# Fitting an antibody to a cysteine-rich CPCC domain

A phenylalanine sits in a loop of the target, a cysteine-rich CPCC domain-containing protein from Bacillota, offering a hydrophobic surface within a site that also carries acids and bases. The binder is an antibody Fv, numbered sequentially along each chain. All structures and outcomes here are computed rather than measured, so real binding may differ.

Target: MENICPVCNYNKLFEPPYDSDGYGSDEICPCCGFQFGCDDYPDKMESQRRWREEWIKKGCIWFSKGRPAPYQWNAKEQLNKKND

Starting design and first lead: VH: EVQLVESGGGLVQPGGSLRLSCAASGFTVSDDRMNWVRQAPGKGLEWVGEIDSEARFGTTHYAESVKGRFTISRDDSKNSLYLQMNSLKTEDTAVYYCARGGRDYYSDSYYSHLESPWGQGTTVTVSS VL: DIVMTQTPLSLSVTPGQPASISCKSSQSFGKRSRKRYINWVLQKPGQSPQRLIYEVSNLDSGVPDRFSGSGSGTDFTLKISRVEAEDVGVYYCMQSLTSWTFGQGTKLEIK

This is the structural model for those sequences.
Amino acid sequence: MENICPVCNYNKLFEPPYDSDGYGSDEICPCCGFQFGCDDYPDKMESQRRWREEWIKKGCIWFSKGRPAPYQWNAKEQLNKKND
Amino acid sequence: EVQLVESGGGLVQPGGSLRLSCAASGFTVSDDRMNWVRQAPGKGLEWVGEIDSEARFGTTHYAESVKGRFTISRDDSKNSLYLQMNSLKTEDTAVYYCARGGRDYYSDSYYSHLESPWGQGTTVTVSS
Amino acid sequence: DIVMTQTPLSLSVTPGQPASISCKSSQSFGKRSRKRYINWVLQKPGQSPQRLIYEVSNLDSGVPDRFSGSGSGTDFTLKISRVEAEDVGVYYCMQSLTSWTFGQGTKLEIK
Repeated sequence: MENICPVCNYNKLFEPPYDSDGYGSDEICPCCGFQFGCDDYPDKMESQRRWREEWIKKGCIWFSKGRPAPYQWNAKEQLNKKND
Repeated sequence: EVQLVESGGGLVQPGGSLRLSCAASGFTVSDDRMNWVRQAPGKGLEWVGEIDSEARFGTTHYAESVKGRFTISRDDSKNSLYLQMNSLKTEDTAVYYCARGGRDYYSDSYYSHLESPWGQGTTVTVSS
Repeated sequence: DIVMTQTPLSLSVTPGQPASISCKSSQSFGKRSRKRYINWVLQKPGQSPQRLIYEVSNLDSGVPDRFSGSGSGTDFTLKISRVEAEDVGVYYCMQSLTSWTFGQGTKLEIK
């Protein structure tokens, strides 16, 4: 819907992760590294949940070298935001 | 300068095993998706498999023709990529290349314009 | 799986004449972001493959400007405005959006 990553709640994606037909954008979230339309097999929601778990387990490492984390970025605060 | 050097090829009988190596320099192999590609004599290029960057959990994927028989791994201390080939068939006879590149267009490490040389290849021959 | 289909599979060209190679994909690359995954690779005789063109139309370093790439959707084209002897080899289109897929290759020869 919005430019928000459903895996990690990063909210500055270049485009919505999925279009109106449900196809992924091919964008790789700069925060968690999930690629929409590629990493969501075989079940979109289960794949997102497992990616989130692994990302958290590995210490919530910011993925992208070219799209830096926001100033004073905090993964716990990002993950705890309400999703609408 | 980015360089990739494959090694470990040789002659092996059907059903045998072989381990190929790819030594990388000029970049950190765990930062990028790495691929194995092969070329059978007189044939075109065929993708064999990939290993994703560490930041994407080192996830591997394989061509259906090799799934269950081949395993890709890497050793960060040697900045090297490996292809373990088991249950080899005559159809696996080819020159094997490693290649840098991936899906991570939006990161500095993965922009398409990055230097992406191929290695010289290493030859695997599977015959009786 | 995305299938990449090249035509022609073989091309014989008089030096100085143009050449054109077509590549068609089984799935659309209509989104601008998806085009980033379309490349052209050349394998000269006795050599390893080398990238010529990335993101449909960008020439790799050291590639002469007589080469050009274009396309959208499912249809992509490599053109050489004036073929030279050094251009002989096999040209592959490829996609890297998913696991890599190569076209069958087009062998370019000088007649």

## CDR-H2 and the target's helical surface

Heavy-chain Phe57 rests against target Trp51, Glu54, Trp55 and Lys58, while heavy-chain Arg103 and Tyr106 and light-chain Leu97 only graze the target. What follows from heavy-chain F57Q/R103L/Y106D with light-chain L97N?

Prediction: The mutant scores below the start and cannot be placed confidently. Polar glutamine may suit the tryptophans poorly, though any of the mutations could contribute.

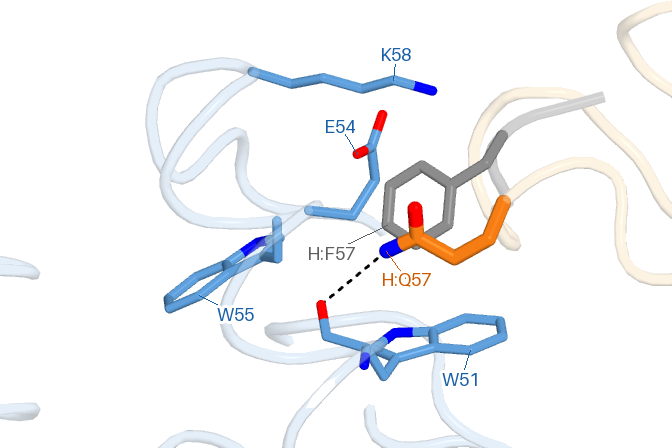
Heavy-chain F57Q, with the old side chain gray, the new one orange, and target Trp51, Glu54, Trp55 and Lys58 blue. Throughout, dashed lines are the polar contacts of just the one model drawn; the text counts only contacts that most of the models share.

Heavy-chain F57L/D108I puts leucine at that helical patch and replaces an aspartate with no steady contact. How does it fare?

Prediction: It is expected to be a much weaker binder, with no reliable pose. Hydrophobicity alone may not replace a broad, flat ring.

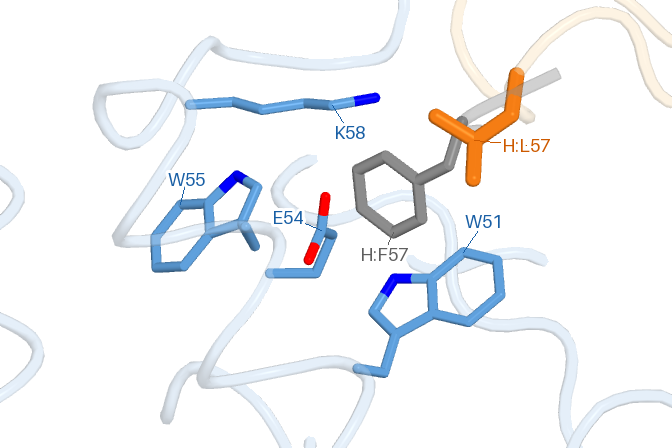
Heavy-chain F57L beside target Trp51, Glu54, Trp55 and Lys58.

What about heavy-chain F57V/D108T, which puts short, branched side chains at the same positions?

Prediction: This is a far poorer predicted binder, again without a dependable pose. Valine probably cannot span the surface that phenylalanine covers.

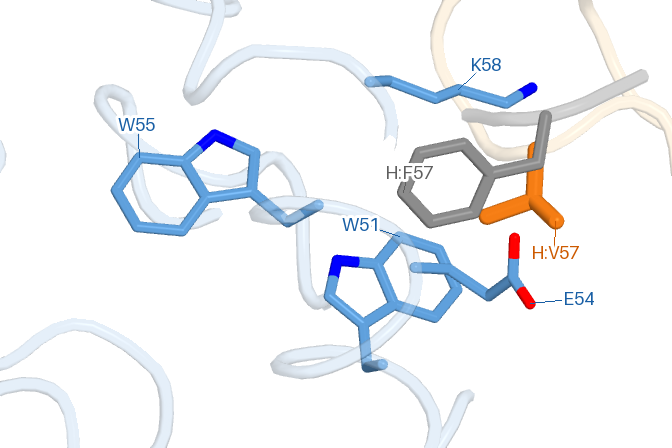
Heavy-chain F57V beside target Trp51, Glu54, Trp55 and Lys58.

## CDR-H3 and the surrounding loops

Heavy-chain Asp104 lies against target Phe63, and heavy-chain Tyr110 has no steady partner. What does D104E/Y110F do?

Prediction: The pair is predicted to be neutral and is not kept. Neither new residue holds a contact, suggesting that the aspartate's packing contributes little.

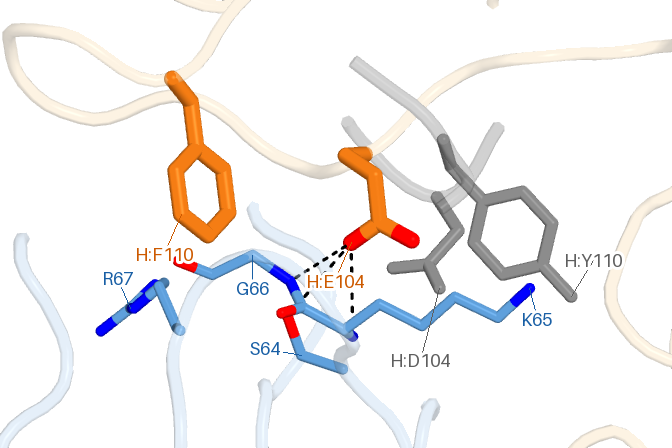
Heavy-chain D104E/Y110F, the old binder overlaid on the new pose, with target Ser64, Lys65, Gly66 and Arg67.

Light-chain Ser33 hydrogen-bonds to the backbone of target Ser25. What if light-chain S33T accompanies heavy-chain F57L at the helical patch?

Prediction: The mutant scores far below the start, and its placement is uncertain. Every mutant lacking heavy-chain Phe57 loses ground, which implicates the ring, although none changes it alone.

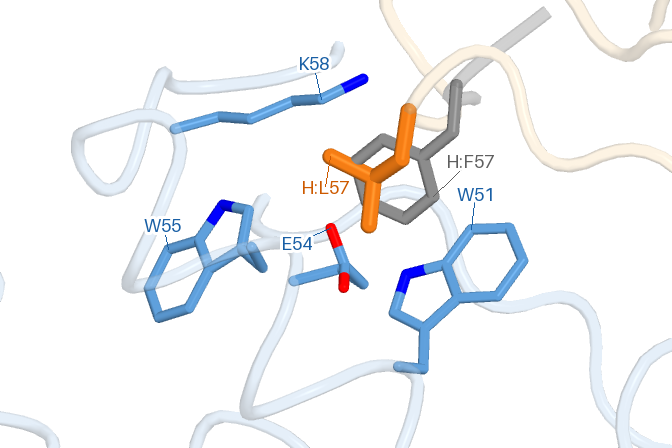
Heavy-chain F57L with target Trp51, Glu54, Trp55 and Lys58.

Light-chain Lys31 brushes target Asp19, Tyr23, Gly24 and Ser25, while light-chain Thr98 lacks steady contact. How does K31R/T98H compare?

Prediction: It is a better predicted binder and becomes the current lead. The arginine only skims target Asp19 and Tyr23, but the histidine packs against target Cys38 and Tyr41, making its ring the likelier contributor.

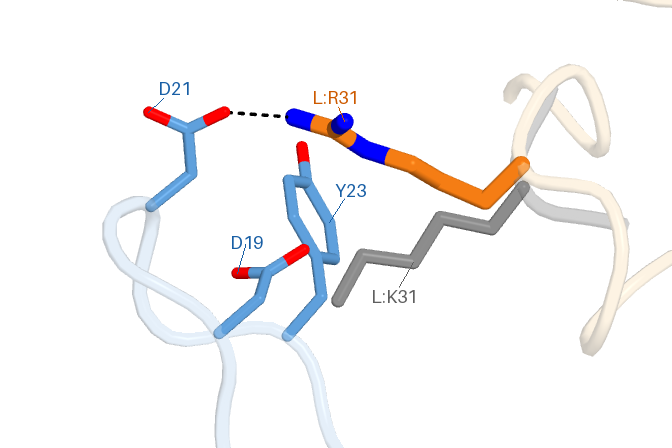
Light-chain K31R, the old binder overlaid on the new pose, with target Asp19, Asp21 and Tyr23.

Heavy-chain Arg33 and Tyr111 graze target Asp39 and Gln35 respectively, and light-chain Arg36 grazes target Asp26. What comes of heavy-chain R33K/Y111N with light-chain R36N/H98W, which also replaces that histidine?

Prediction: The mutant is expected to be a much stronger binder and takes the lead. The tryptophan rests on target Tyr41, while the other new residues make no steady contact. The pose shifts, letting heavy-chain Arg103 hydrogen-bond to target Gln35 and heavy-chain Tyr105 meet target Ile28 and Phe63. The benefit may come from this overall reseating.

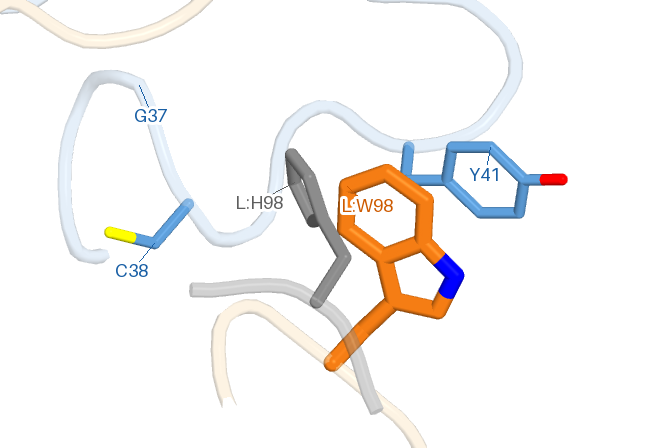
Light-chain H98W with target Gly37, Cys38 and Tyr41.

## Around target Tyr41 and Phe63

Light-chain Arg32 now lies on target Tyr41 and pairs backbones with target Gly24; heavy-chain Asp104 brushes target Ile28. What is the effect of heavy-chain D104T with light-chain R32K?

Prediction: The pair is predicted to be harmful. Neither replacement holds a contact, and the shifted pose loses heavy-chain links to target Glu15, Phe63 and Lys65 despite some light-chain gains. Lysine may lack the flat surface that arginine offers a tyrosine.

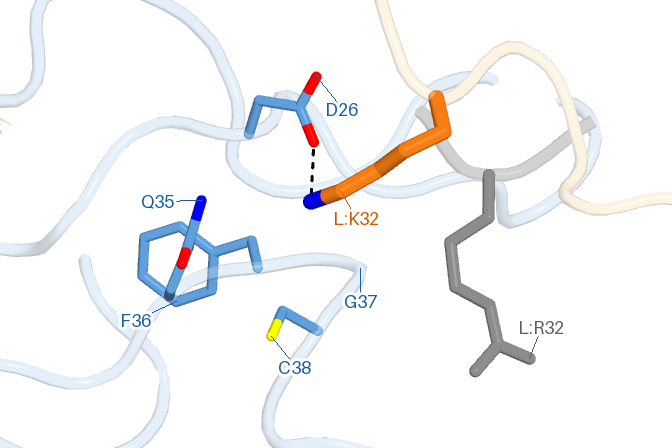
Light-chain R32K, the old binder overlaid on the new pose, with target Asp26, Gln35, Phe36, Gly37 and Cys38.

Heavy-chain Ala55 touches target Phe63, and light-chain Trp98 touches target Tyr41. How does heavy-chain A55D with light-chain W98Y score?

Prediction: It scores far below the current lead. Both contacts persist, the aspartate adds a salt bridge to target Lys65, and the tyrosine reaches target Gly37 and Cys38. These gains do not explain the result, though light-chain Arg32 losing target Gly24 and Tyr41 may contribute.

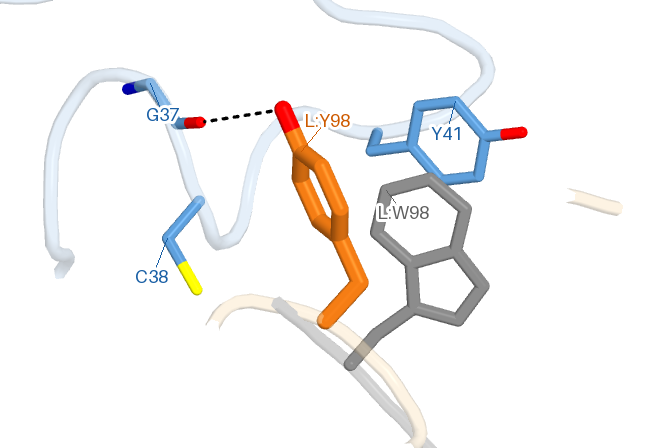
Light-chain W98Y with target Gly37, Cys38 and Tyr41.

Heavy-chain Arg56 forms a salt bridge with target Asp39, bonds to the Gly33 backbone and lies against Trp51 and Phe63. Heavy-chain Tyr110 now meets target Phe14, Glu15, Asp26 and Glu27, while heavy-chain Ser53 skims target Phe63. What happens with heavy-chain S53I/R56N/Y110D plus light-chain R32F beside target Tyr41?

Prediction: The combination is predicted to be strongly deleterious, leaving no trustworthy pose. Removing arginines and introducing aspartate probably suits this acidic surface badly.

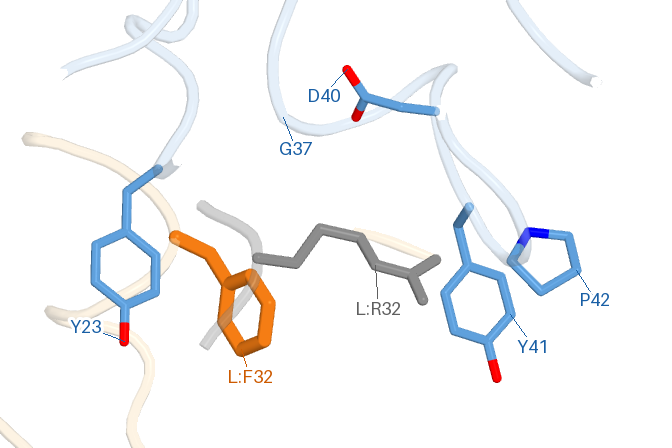
Light-chain R32F with target Tyr23, Gly37, Asp40, Tyr41 and Pro42.

## Along CDR-H3 and CDR-L1

Heavy-chain Asp104 still grazes target Ile28, and heavy-chain Ser112 has no steady partner. What does D104G/S112P do?

Prediction: It gives a poorer predicted binder. The glycine brushes target Phe63, the pose moves, and heavy-chain Tyr105 leaves target Ile28 and Phe63. Flexible glycine and rigid proline may reshape the loop.

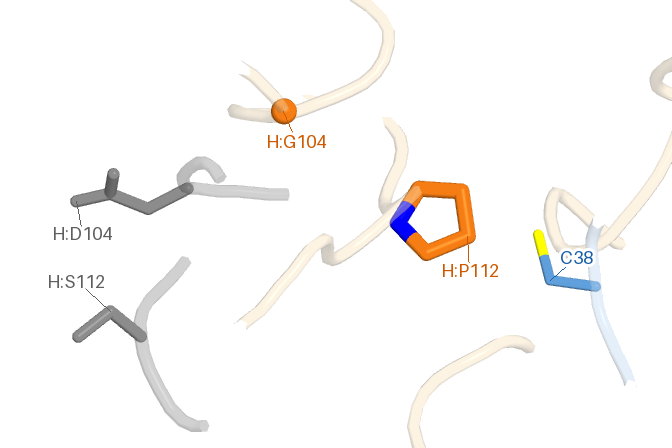
Heavy-chain D104G/S112P, the old binder overlaid on the new pose, with target Cys38.

Heavy-chain Tyr106 lies along target Phe63 to Gly66, and heavy-chain Tyr110 hydrogen-bonds to target Glu15. Light-chain Ser33 now bonds to target Asp26. How does heavy-chain Y106F/Y110F with light-chain S33K fare?

Prediction: The mutant is expected to be a weaker binder. Of the new residues, only heavy-chain Phe106 holds a contact, with target Gly66. The lost hydroxyls plausibly matter, since heavy-chain Tyr110 has partners it lacked when first mutated.

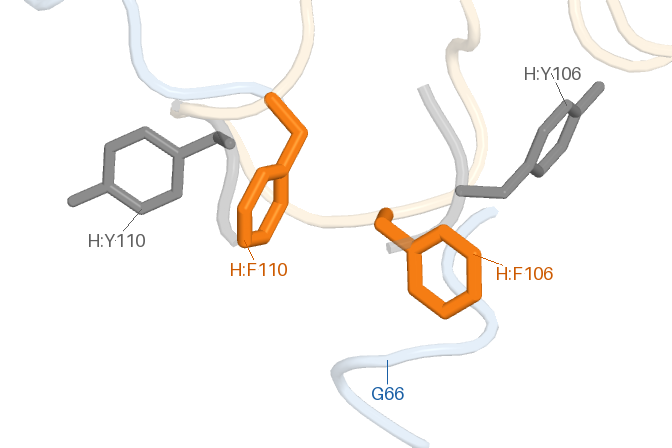
Heavy-chain Y106F/Y110F, the old binder overlaid on the new pose, with target Gly66.

Heavy-chain Gly101 and Leu114 and light-chain Ser99 make no steady target contact. What follows from heavy-chain G101A/L114R with light-chain S99L?

Prediction: The set is predicted to be beneficial and is carried forward. The new residues also lack steady contact, but light-chain Ile2 gains target Tyr41 and light-chain Trp98 gains target Pro42, while heavy-chain Asp31 and Arg103 lose polar links. The effect is presumably indirect, perhaps through loop shape.

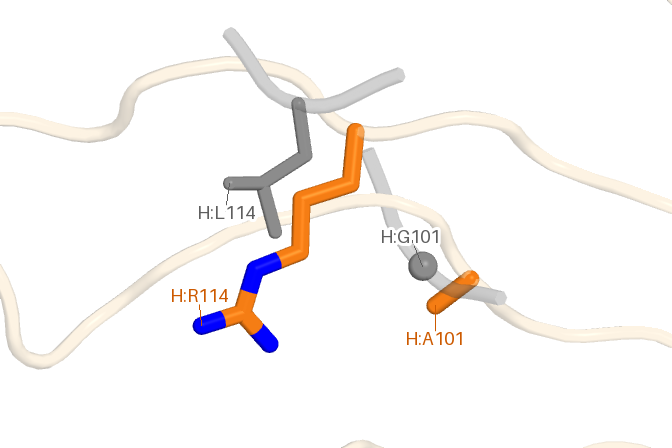
Heavy-chain G101A/L114R, with no target residue near enough to draw.

Heavy-chain Tyr105 covers target Ile28 and Phe63. Light-chain Ser33 and Arg34 both bond to target Asp26, and the arginine forms a salt bridge with target Glu15. What about heavy-chain Y105G with light-chain S33T/R34G?

Prediction: This is a much poorer predicted binder. Contacts at these positions fade, and the shifted pose brings heavy-chain Asp52 near target Asp39. Lost packing and charge repulsion are plausible causes.

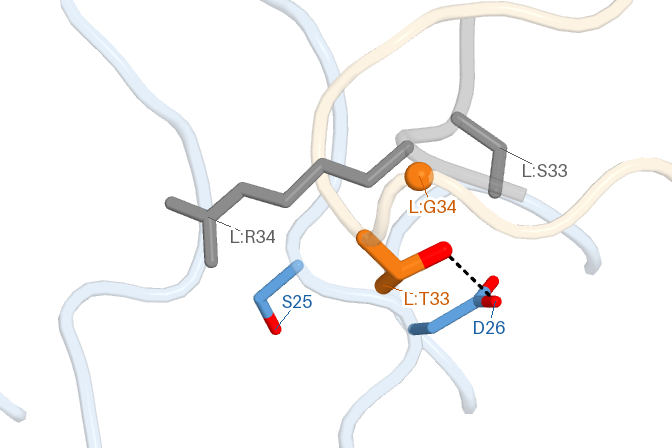
Light-chain S33T/R34G, the old binder overlaid on the new pose, with target Ser25 and Asp26.

Heavy-chain Arg56 and light-chain Arg34 pair with target Asp39 and Glu15 respectively, and heavy-chain Tyr106 follows the target's Phe63 loop. How does heavy-chain R56L/Y106D with light-chain R34K compare?

Prediction: It scores far below the current lead. Leucine keeps the packing but loses the salt bridge and hydrogen bond, aspartate only grazes the loop, and lysine meets target Tyr23 instead. Contacts gained elsewhere apparently cannot compensate.

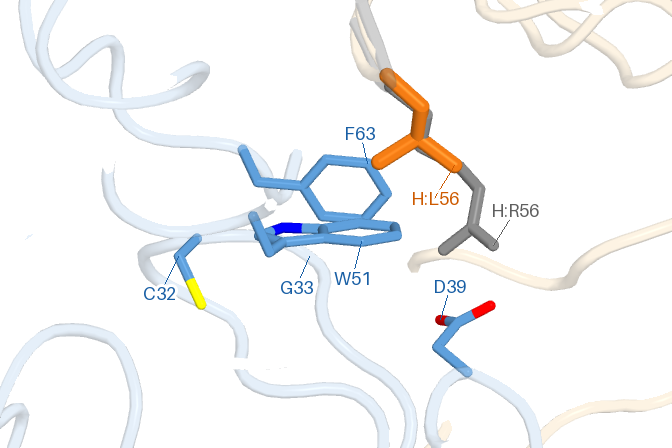
Heavy-chain R56L with target Cys32, Gly33, Asp39, Trp51 and Phe63.

## The whole interface

The best design carries heavy-chain R33K/G101A/Y111N/L114R and light-chain K31R/R36N/T98W/S99L. It has a confidently modelled interface and is expected to be a much stronger binder than the start.

Final design: VH: EVQLVESGGGLVQPGGSLRLSCAASGFTVSDDKMNWVRQAPGKGLEWVGEIDSEARFGTTHYAESVKGRFTISRDDSKNSLYLQMNSLKTEDTAVYYCARAGRDYYSDSYNSHRESPWGQGTTVTVSS VL: DIVMTQTPLSLSVTPGQPASISCKSSQSFGRRSRKNYINWVLQKPGQSPQRLIYEVSNLDSGVPDRFSGSGSGTDFTLKISRVEAEDVGVYYCMQSLWLWTFGQGTKLEIK

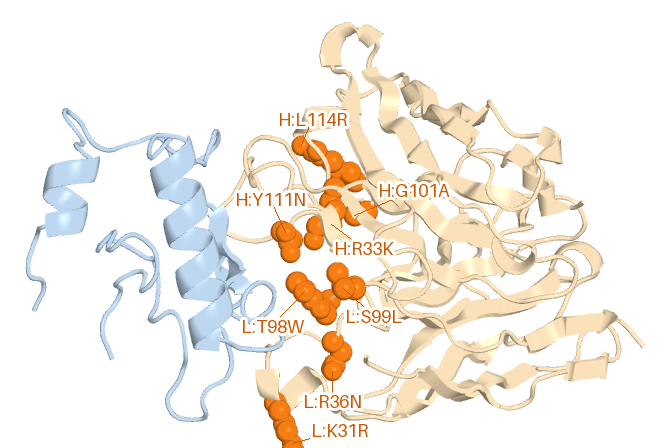
The final complex, target pale blue and binder pale orange, with side chains that differ from the start as orange spheres.

On the heavy chain, the predictions favor an aromatic ring at 57 against target Trp51 and Trp55, arginine at 56 for target Asp39, tyrosines at 105 and 106 around target Phe63, and tyrosine at 110 for target Glu15. On the light chain, they favor tryptophan at 98 and arginine at 32 against target Tyr41, serine at 33 for target Asp26, and arginine at 34 for target Glu15.

These preferences are inferred from grouped mutations. They argue against shrinking the aromatic residues, exchanging the contacting arginines even for lysine, and placing acids beside the target's own.